# Shaping a helical minibinder against MntR

A histidine sits on a helical face of the bacterial transcriptional regulator MntR, with small nonpolar residues and many charged side chains for company. That face is the target of a two-helix, 79-residue minibinder.

Target sequence: MQEKLSSSLEDYLETIYNFIEENKSIRAIDISHALNVSRASVTEALKKLASKNLINYGRYDVISMTEEGKKQAVSVISKHKALHHFFESILGLSPEEASENACRIEHVISENALDRIVAFTEYQTRRSEEIETFKKTYTGK

Starting binder: SKEELRLRARMFRIAVIMFEFSLNKLRKTYREIIEKNGGKFTPEDEKEFEKAYEKLKKSFRELVDAIKKLIEAIEKEAQ

Here is the predicted structure of the unmutated complex.
Amino acid sequence: MQEKLSSSLEDYLETIYNFIEENKSIRAIDISHALNVSRASVTEALKKLASKNLINYGRYDVISMTEEGKKQAVSVISKHKALHHFFESILGLSPEEASENACRIEHVISENALDRIVAFTEYQTRRSEEIETFKKTYTGK
Amino acid sequence: SKEELRLRARMFRIAVIMFEFSLNKLRKTYREIIEKNGGKFTPEDEKEFEKAYEKLKKSFRELVDAIKKLIEAIEKEAQ
């Protein structure tokens, strides 16, 4: 059985993917700065990702992603985008709170639950009147 | 792979939703300004409209990127 990747390791994978998509070379120090973690922590995380066949991390600190690594990164990124939009646009959270909750939940939500959130968001986007009514009437406690 | 296609389709669906939402927001903003001021824009109204327009432009760029990547994944699977 393949174990689920930890939330910390998924954050590293997402960061590496974003660097690659921006056509940036990737070094441990760049990741350390982006995630505000020690370079020792970065090196340990990179070794774990490589052992799981999600990245290539070899001599001379060259980093590239495997196809499986890219697939897992895109999965996490898609969850982040869907959750952020849902929290902010449908539920009416501030951009900051929406981002924070998206970051926390993207690592643990199932594919099926995420897909249902996307479907519900799509449905509700076409019924903006109902969403505005909900946001105006919600008082929170 | 089929899983890559599924994920790219999800990303595209999300991008479409966000674009539609941004378009609706821009239209709503415009209607509110017109109804409030009888068709006259104040400097504050211009800033609010520009803010909604920038969000729409951003969502369109993301939509274009999402469909480009979906097309690339389809072409790779067809090889």

Every structure and every verdict on binding here is computed, and none is measured. Each step makes replacements in the current lead, initially the starting binder, and only a step that improves on it is carried forward. Replaced residues always belong to the binder, and the partners they touch belong to the target.

## p.Glu3Asn, p.Arg8His and p.Arg13Glu

On the binder's first helix, Glu3 rests against target Lys71, Arg8 hydrogen-bonds to Tyr17, and Arg13 lies on Val118 and Ala119 while pairing with Glu122. What follows when all three change?

The result is a large predicted loss, with no reliable placement of the binder. An acid at position 13 may repel Glu122, though the replacements are not separated.

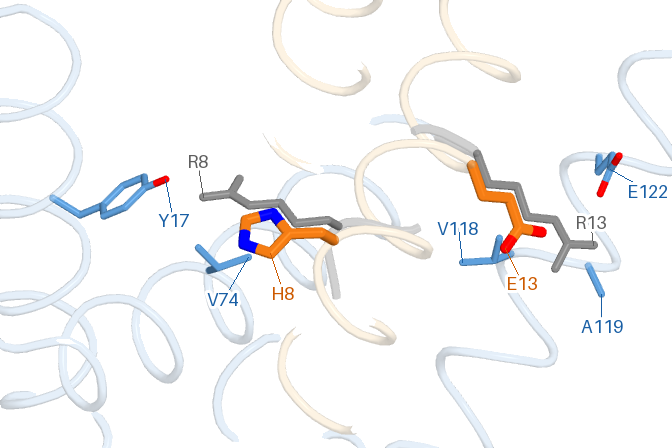
Binder p.Arg13Glu and p.Arg8His near target Tyr17, Val118 and Glu122, with old side chains gray, new ones orange and target residues blue. Dashes in these pictures mark polar contacts in a single prediction; the text counts only contacts that most of the models share.

## p.Met18Lys and p.Lys25Gln

Binder Met18 leans on target His85, while Lys25 has no lasting partner. How does moving a charge from position 25 to 18 fare?

It is predicted to diminish binding greatly, and the docking becomes uncertain. Lysine may be costly to bury beside His85 and the positive Lys81.

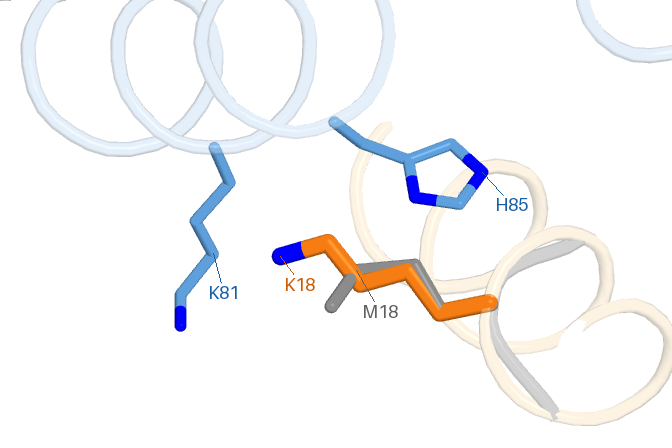
Binder p.Met18Lys, overlaid on the earlier pose, beside target Lys81 and His85.

## p.Arg13Asn, p.Ile14Met and p.Lys28Gln

Binder Arg13 and Lys28 form salt bridges with target Glu122 and Glu132, and Ile14 nestles among Ser78, Ala82 and Val118. What do three neutral substitutes do?

Predicted binding is much weaker. Asn13 only grazes the target, Met14 trades Ser78 for His85, and Gln28 touches Glu132 without a charge pair. Lost attraction and shifted packing may both contribute.

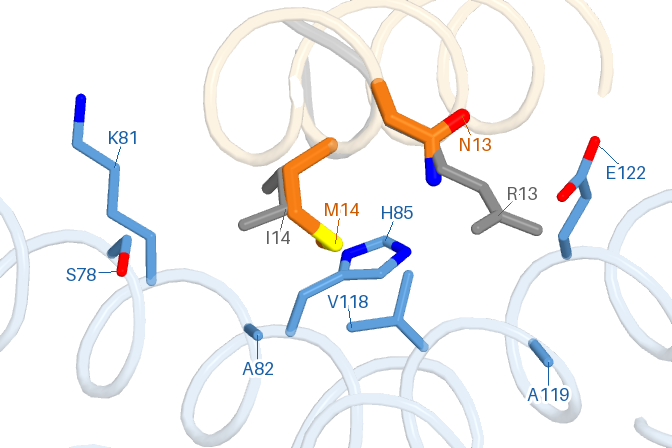
Binder p.Ile14Met and p.Arg13Asn around target Ser78, Ala82, His85, Val118 and Glu122.

## p.Ala9Glu, p.Lys28Ser and p.Val64Ala

Of these binder residues, only Lys28 holds the target, through Glu132. How much does that link matter?

Predicted binding is about unchanged, so the lead stays. None of the new residues makes steady contact, and binder Glu20 also loses its salt bridge to target Arg126. Both outlying pairs appear dispensable.

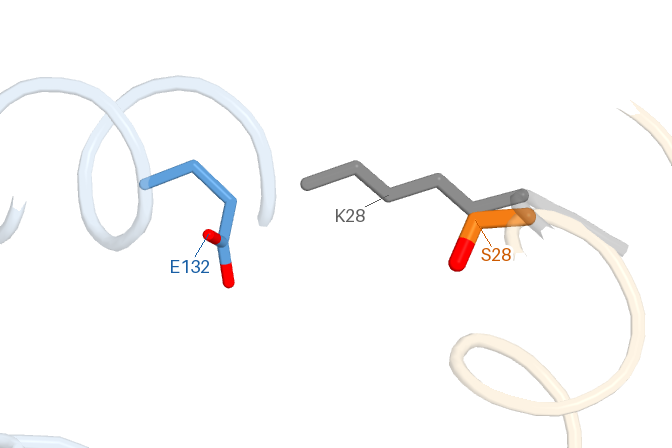
Binder p.Lys28Ser near target Glu132.

## p.Arg6Asn and p.Ile14Gln

Binder Arg6 pairs with target Glu111 and Asp115, and Ile14 occupies the patch around Ala82. How do two amides compare?

The calculation strongly disfavors them and finds no dependable binding arrangement. Asparagine gives up a charge, and glutamine brings a polar group to a largely nonpolar spot. Either could be responsible.

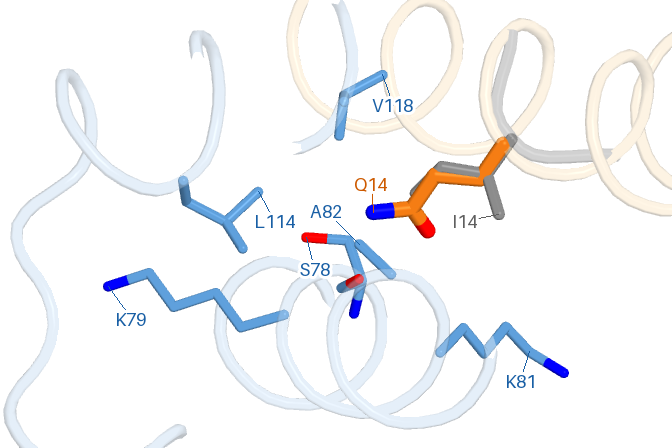
Binder p.Ile14Gln, overlaid on the earlier pose, among target Ser78, Ala82 and Val118.

## p.Glu20Thr and p.Phe21Tyr

Binder Glu20 touches target Thr125 and pairs with Arg126, while Phe21 lies against His85 and Ser89. What comes of a hydroxyl at each position?

The pair is predicted to boost binding and becomes the current lead. Thr20 still meets Thr125. Tyr21 keeps the ring contacts and adds hydrogen bonds to Lys135 and the Ser89 backbone. These may help, as may removing an acid from beside an acid-rich helix.

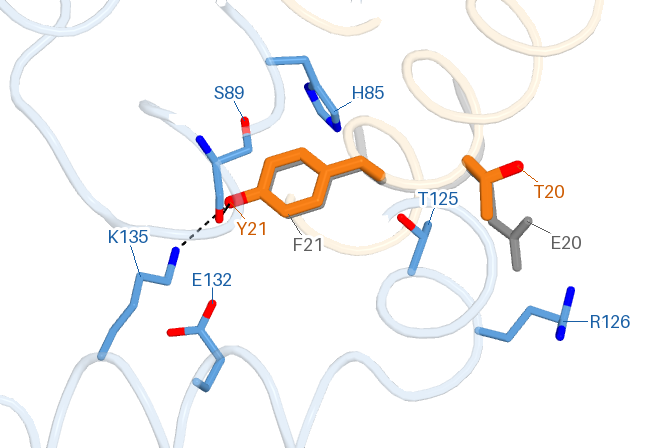
Binder p.Phe21Tyr and p.Glu20Thr with target His85, Ser89, Thr125, Arg126 and Lys135.

## p.Glu3Arg, p.Arg8Glu and p.Arg10Glu

Binder Glu3 skims target Lys71, and Arg8 meets Tyr17 and Val74. Arg10 hydrogen-bonds to Ser78, lies on Leu114 and pairs with Glu111 and Asp115. What happens when all three charges flip?

Predicted binding falls sharply, and no convincing complex emerges. Repulsion between binder Glu10 and the two target acids is a plausible cause.

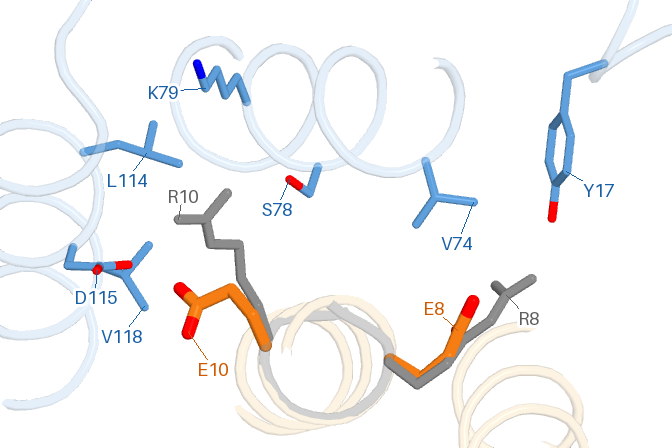
Binder p.Arg10Glu and p.Arg8Glu, overlaid on the earlier pose, near target Tyr17, Ser78, Leu114 and Asp115.

## p.Ile17Arg and p.Lys69Leu

Binder Ile17 contacts target Val118 and Glu122, while Lys69, on the second helix, pairs with Glu21. What is the effect of relocating a positive charge?

A large predicted loss follows, with the binder's position unresolved. Arginine may suit the nonpolar surface of Val118 poorly despite the nearby acid, and the lost Glu21 pair could also count.

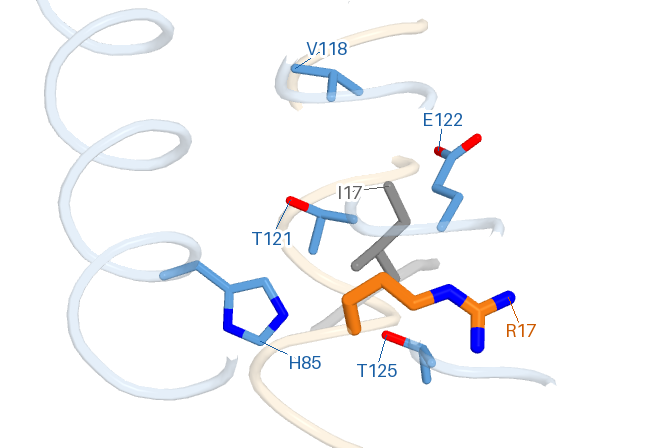
Binder p.Ile17Arg near target His85, Val118, Thr121 and Glu122.

## p.Arg8Tyr and p.Lys69Tyr

Binder Arg8 reaches target Tyr17 and Val74, and Lys69 bridges to Glu21. How do aromatic rings serve here?

They are disfavored by the calculation. Tyr8 retains Val74 but drops the hydrogen bond, and Tyr69 only brushes Glu21. This edge of the site seems to prefer long, basic side chains.

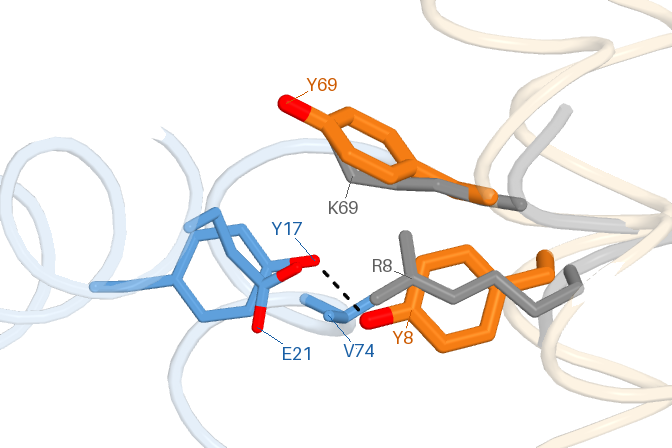
Binder p.Arg8Tyr and p.Lys69Tyr facing target Tyr17, Glu21 and Val74.

## p.Arg10Met, p.Asn24Thr and p.Glu62Thr

Binder Arg10 ties together target Ser78, Glu111, Leu114 and Asp115. Asn24 hydrogen-bonds to the Thr125 backbone, and Glu62 pairs with Lys81. How does this less polar trio fare?

Predicted binding is far weaker. Met10 touches only Val118, Thr24 grazes Ser128, and Thr62 disengages. Methionine has much of arginine's reach but none of its charge or hydrogen-bond donors, which probably explains part of the loss.

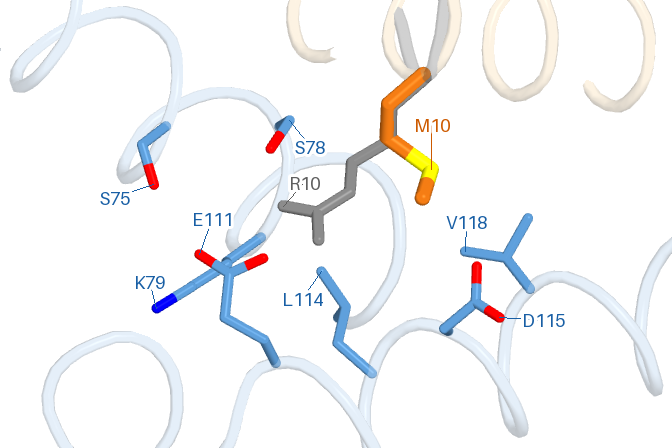
Binder p.Arg10Met among target Ser78, Glu111, Leu114, Asp115 and Val118.

## p.Ser1Met, p.Glu3Gln and p.Tyr21Thr

Binder Ser1 and Glu3 lightly touch target Lys71, whereas Tyr21 engages His85, Ser89 and Lys135. What happens without the ring?

The calculation sees little difference, and the lead stands. Met1 is free, Gln3 still skims Lys71, and Thr21 hydrogen-bonds to His85. That bond and extra packing by binder Ile14 and Ile17 may compensate, so tyrosine does not look essential.

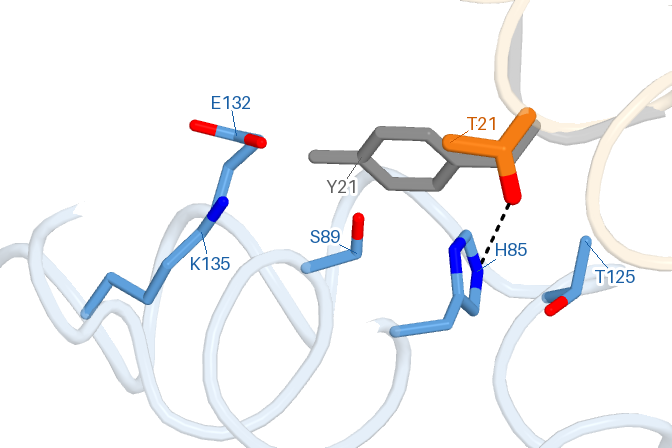
Binder p.Tyr21Thr beside target His85, Ser89 and Lys135.

## p.Phe12Tyr and p.Lys25Gln

Neither binder Phe12 nor Lys25 has a steady target partner. Does changing them register?

It does, as a predicted gain, and this design takes over as the current lead. Tyr12 stays off the target and Gln25 merely brushes Glu132, so the contacts do not explain the gain. The result does point to Lys18 as the likelier problem in the earlier step containing Gln25.

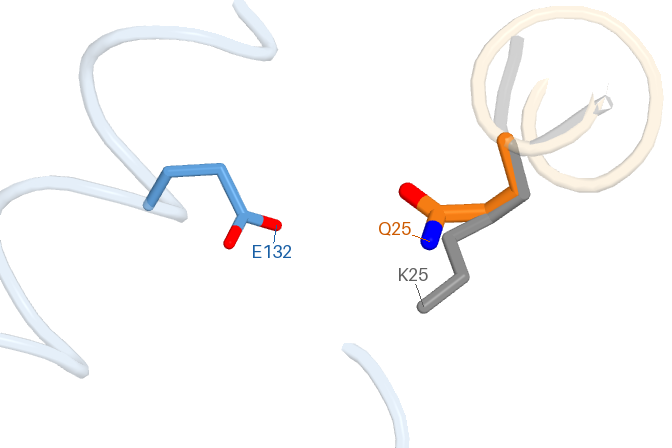
Binder p.Lys25Gln near target Glu132.

## p.Arg10Ile and p.Met11Glu

Binder Arg10 engages target Ser78, Leu114 and the acids Glu111 and Asp115, while Met11 lies along Ser78 and Lys81. What do a branched hydrocarbon and an acid offer?

They are predicted to diminish binding severely, leaving no trustworthy docking. Isoleucine cannot form salt bridges, and glutamate may be hard to bury even beside Lys81.

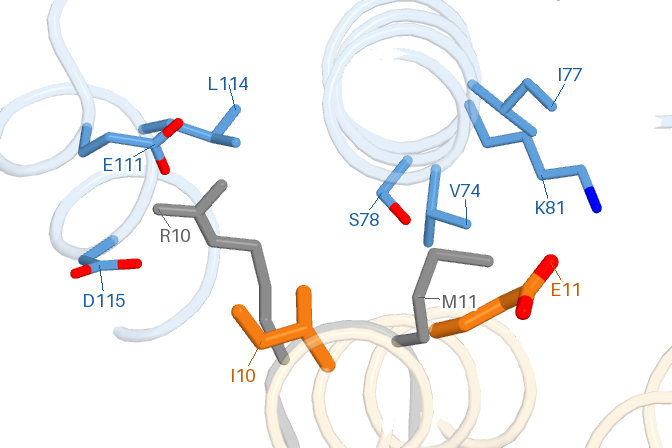
Binder p.Arg10Ile and p.Met11Glu near target Ser78, Lys81, Glu111 and Asp115.

## p.Met18Ile, p.Thr29Ile and p.Glu48Lys

Binder Met18 rests on target His85, while Thr29 and Glu48 make no steady contact. How does a branched residue at position 18 compare?

Predicted binding holds level, so nothing is adopted. Ile18 keeps the His85 contact and the other two remain unengaged. Either nonpolar side chain seems adequate against the histidine ring.

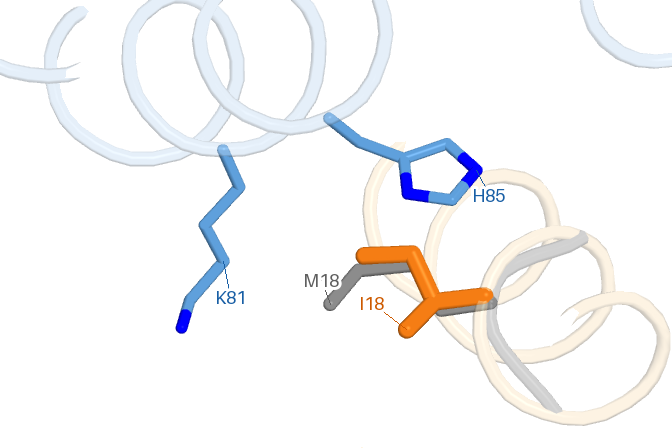
Binder p.Met18Ile beside target Lys81 and His85.

## p.Arg6Glu and p.Ile14Leu

Binder Arg6 now pairs with target Glu111 alone, and Ile14 touches Ser78, Ala82 and Val118. What do a charge reversal and an isomer swap bring?

They bring a predicted loss. Leu14 keeps the same partners, but Glu6 has none. The broken salt bridge is the more visible explanation, though leucine's shape may also matter.

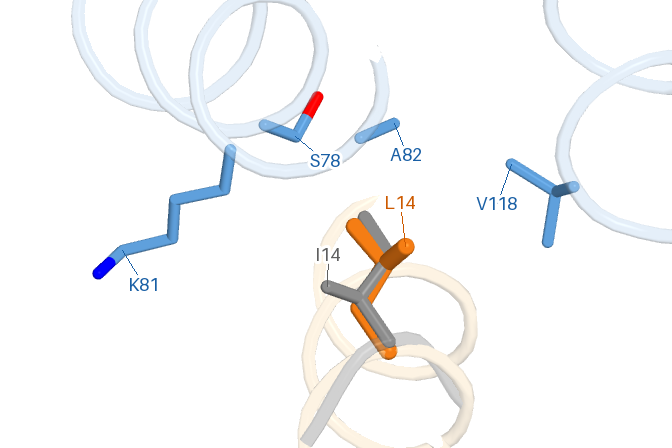
Binder p.Ile14Leu among target Ser78, Lys81, Ala82 and Val118.

## p.Arg10Tyr and p.Glu62Gln

Binder Arg10 bonds to target Ser78, Glu111 and Asp115 across Leu114, while Glu62 now just grazes Lys81. How do neutral hydrogen-bonding groups perform?

The calculation heavily disfavors them. Tyr10 touches Ser78 and hydrogen-bonds to Asp115, and Gln62 still grazes Lys81. Binder Arg6 also lets go of Glu111. A hydroxyl seems a poor substitute for arginine's charge.

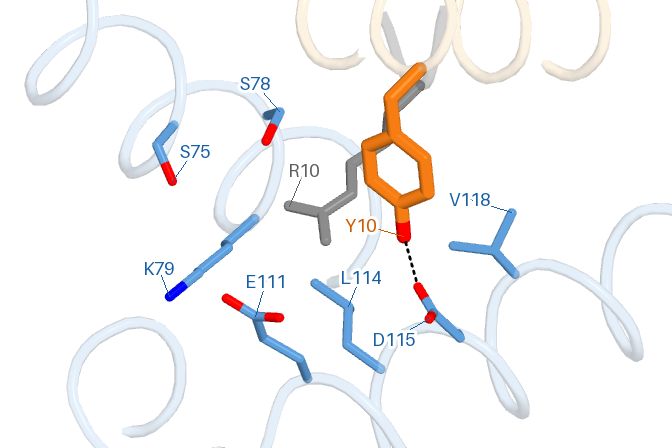
Binder p.Arg10Tyr near target Ser78, Glu111, Leu114 and Asp115.

## p.Arg8Val and p.Glu62Gln

In the current lead, binder Arg8 lies against target Val74 and Glu62 skims Lys81. What does shortening position 8 do?

Predicted binding is weaker. Val8 makes no steady contact, probably for lack of reach, while Gln62 keeps its light touch. Since Gln62 appears in both steps, the previous, steeper drop likely owes much to Tyr10.

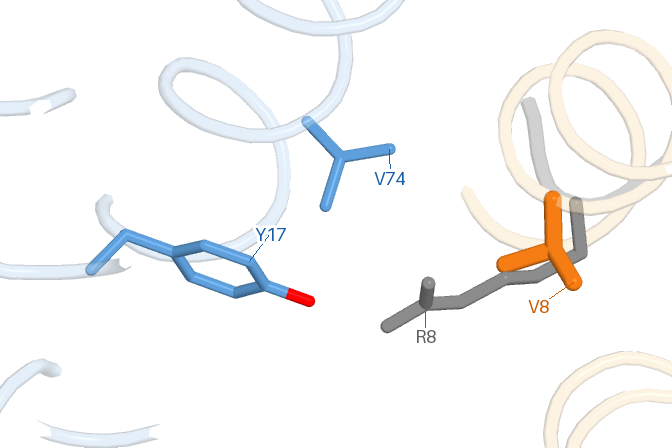
Binder p.Arg8Val facing target Tyr17 and Val74.

## p.Ile17Tyr, p.Met18Ile and p.Lys36Gly

Binder Ile17 contacts target Val118 and Glu122, Met18 meets His85, and Lys36 has no partner. How is a ring at position 17 received?

The combination is favored by the calculation and becomes the current lead. Binder Tyr17 spans target His85, Val118, Thr121, Glu122 and Thr125. Ile18 keeps His85, and Gly36 is unengaged. The ring's wider coverage is the likeliest reason, although it is not tested alone.

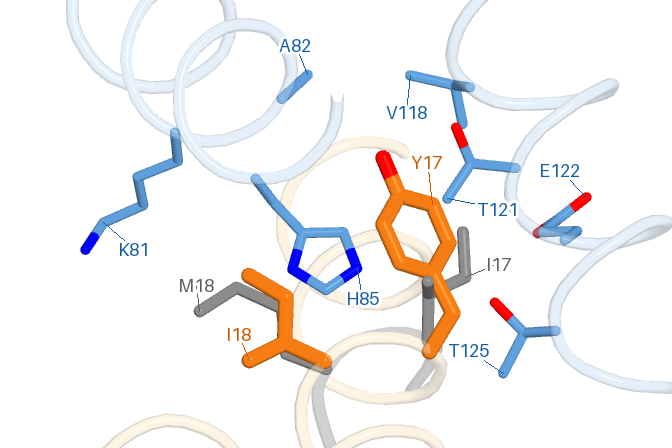
Binder p.Ile17Tyr and p.Met18Ile against target His85, Val118, Thr121, Glu122 and Thr125.

## p.Arg13Asp, p.Ile14Leu and p.Tyr17Leu

Binder Arg13, Ile14 and Tyr17 all touch target Val118. Arg13 also pairs with Glu122, Ile14 reaches Ala82, and Tyr17 extends to Thr125. What happens when this cluster is rebuilt?

Predicted binding drops steeply. Asp13 disengages, both leucines miss Val118, and Leu17 also loses Thr125. Binder Arg10 gives up its hydrogen bond to Ser78 too. Uncovering Val118 and setting an acid near Glu122 may both hurt.

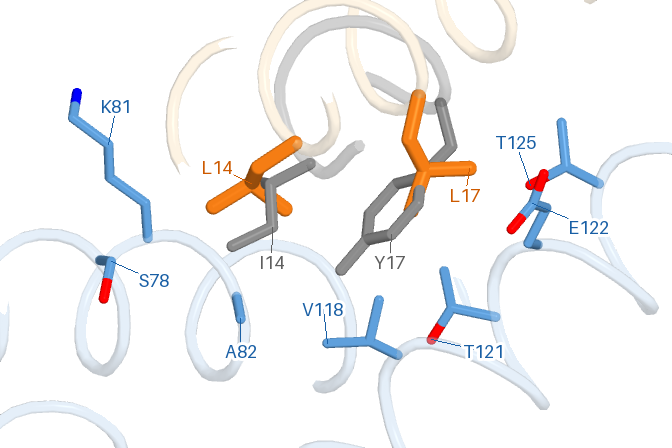
Binder p.Tyr17Leu and p.Ile14Leu around target Ala82, Val118, Thr121 and Thr125.

## What MntR asks of a binder

The best design overall carries p.Phe12Tyr, p.Ile17Tyr, p.Met18Ile, p.Glu20Thr, p.Phe21Tyr, p.Lys25Gln and p.Lys36Gly. Its modelled interface is confident, and its predicted binding is far stronger than the starting binder's.

Final binder: SKEELRLRARMYRIAVYIFTYSLNQLRKTYREIIEGNGGKFTPEDEKEFEKAYEKLKKSFRELVDAIKKLIEAIEKEAQ

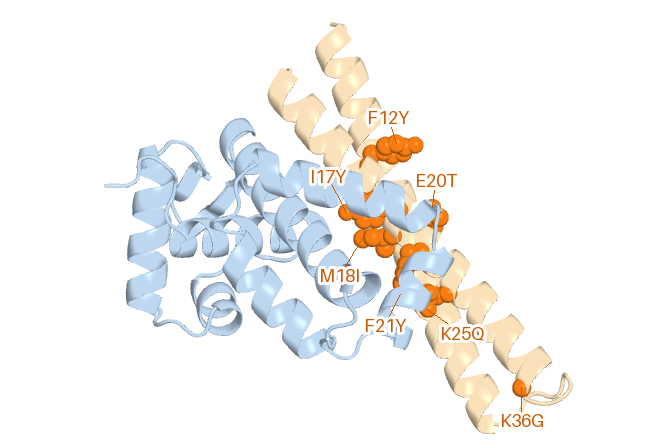
The final complex, with the target pale blue, the binder pale orange and side chains that differ from the start as orange spheres.

The predictions favor a helix with arginines facing the target's acids. Binder Arg10 is the clearest case: it joins target Ser78, Glu111, Leu114 and Asp115, and every step replacing it gives a large predicted loss. Binder Arg6 and Arg13 flank it, pairing with Glu111 and Glu122, while Arg8 supplies the reach to target Tyr17 and Val74.

In the middle, the predictions favor nonpolar packing: binder Met11 along target Ser78 and Lys81, Ile14 over Ala82 and Val118, a broad tyrosine at position 17, and methionine or isoleucine at position 18 against His85. Farther out, binder position 21 accepts tyrosine or threonine, and the salt bridges from positions 20 and 28 appear optional.

Because the replacements come in groups, the cautions are inferences. The calculations argue against acids at binder positions 6, 8, 10 and 13, against charges at 11, 17 and 18, and against a polar residue at 14.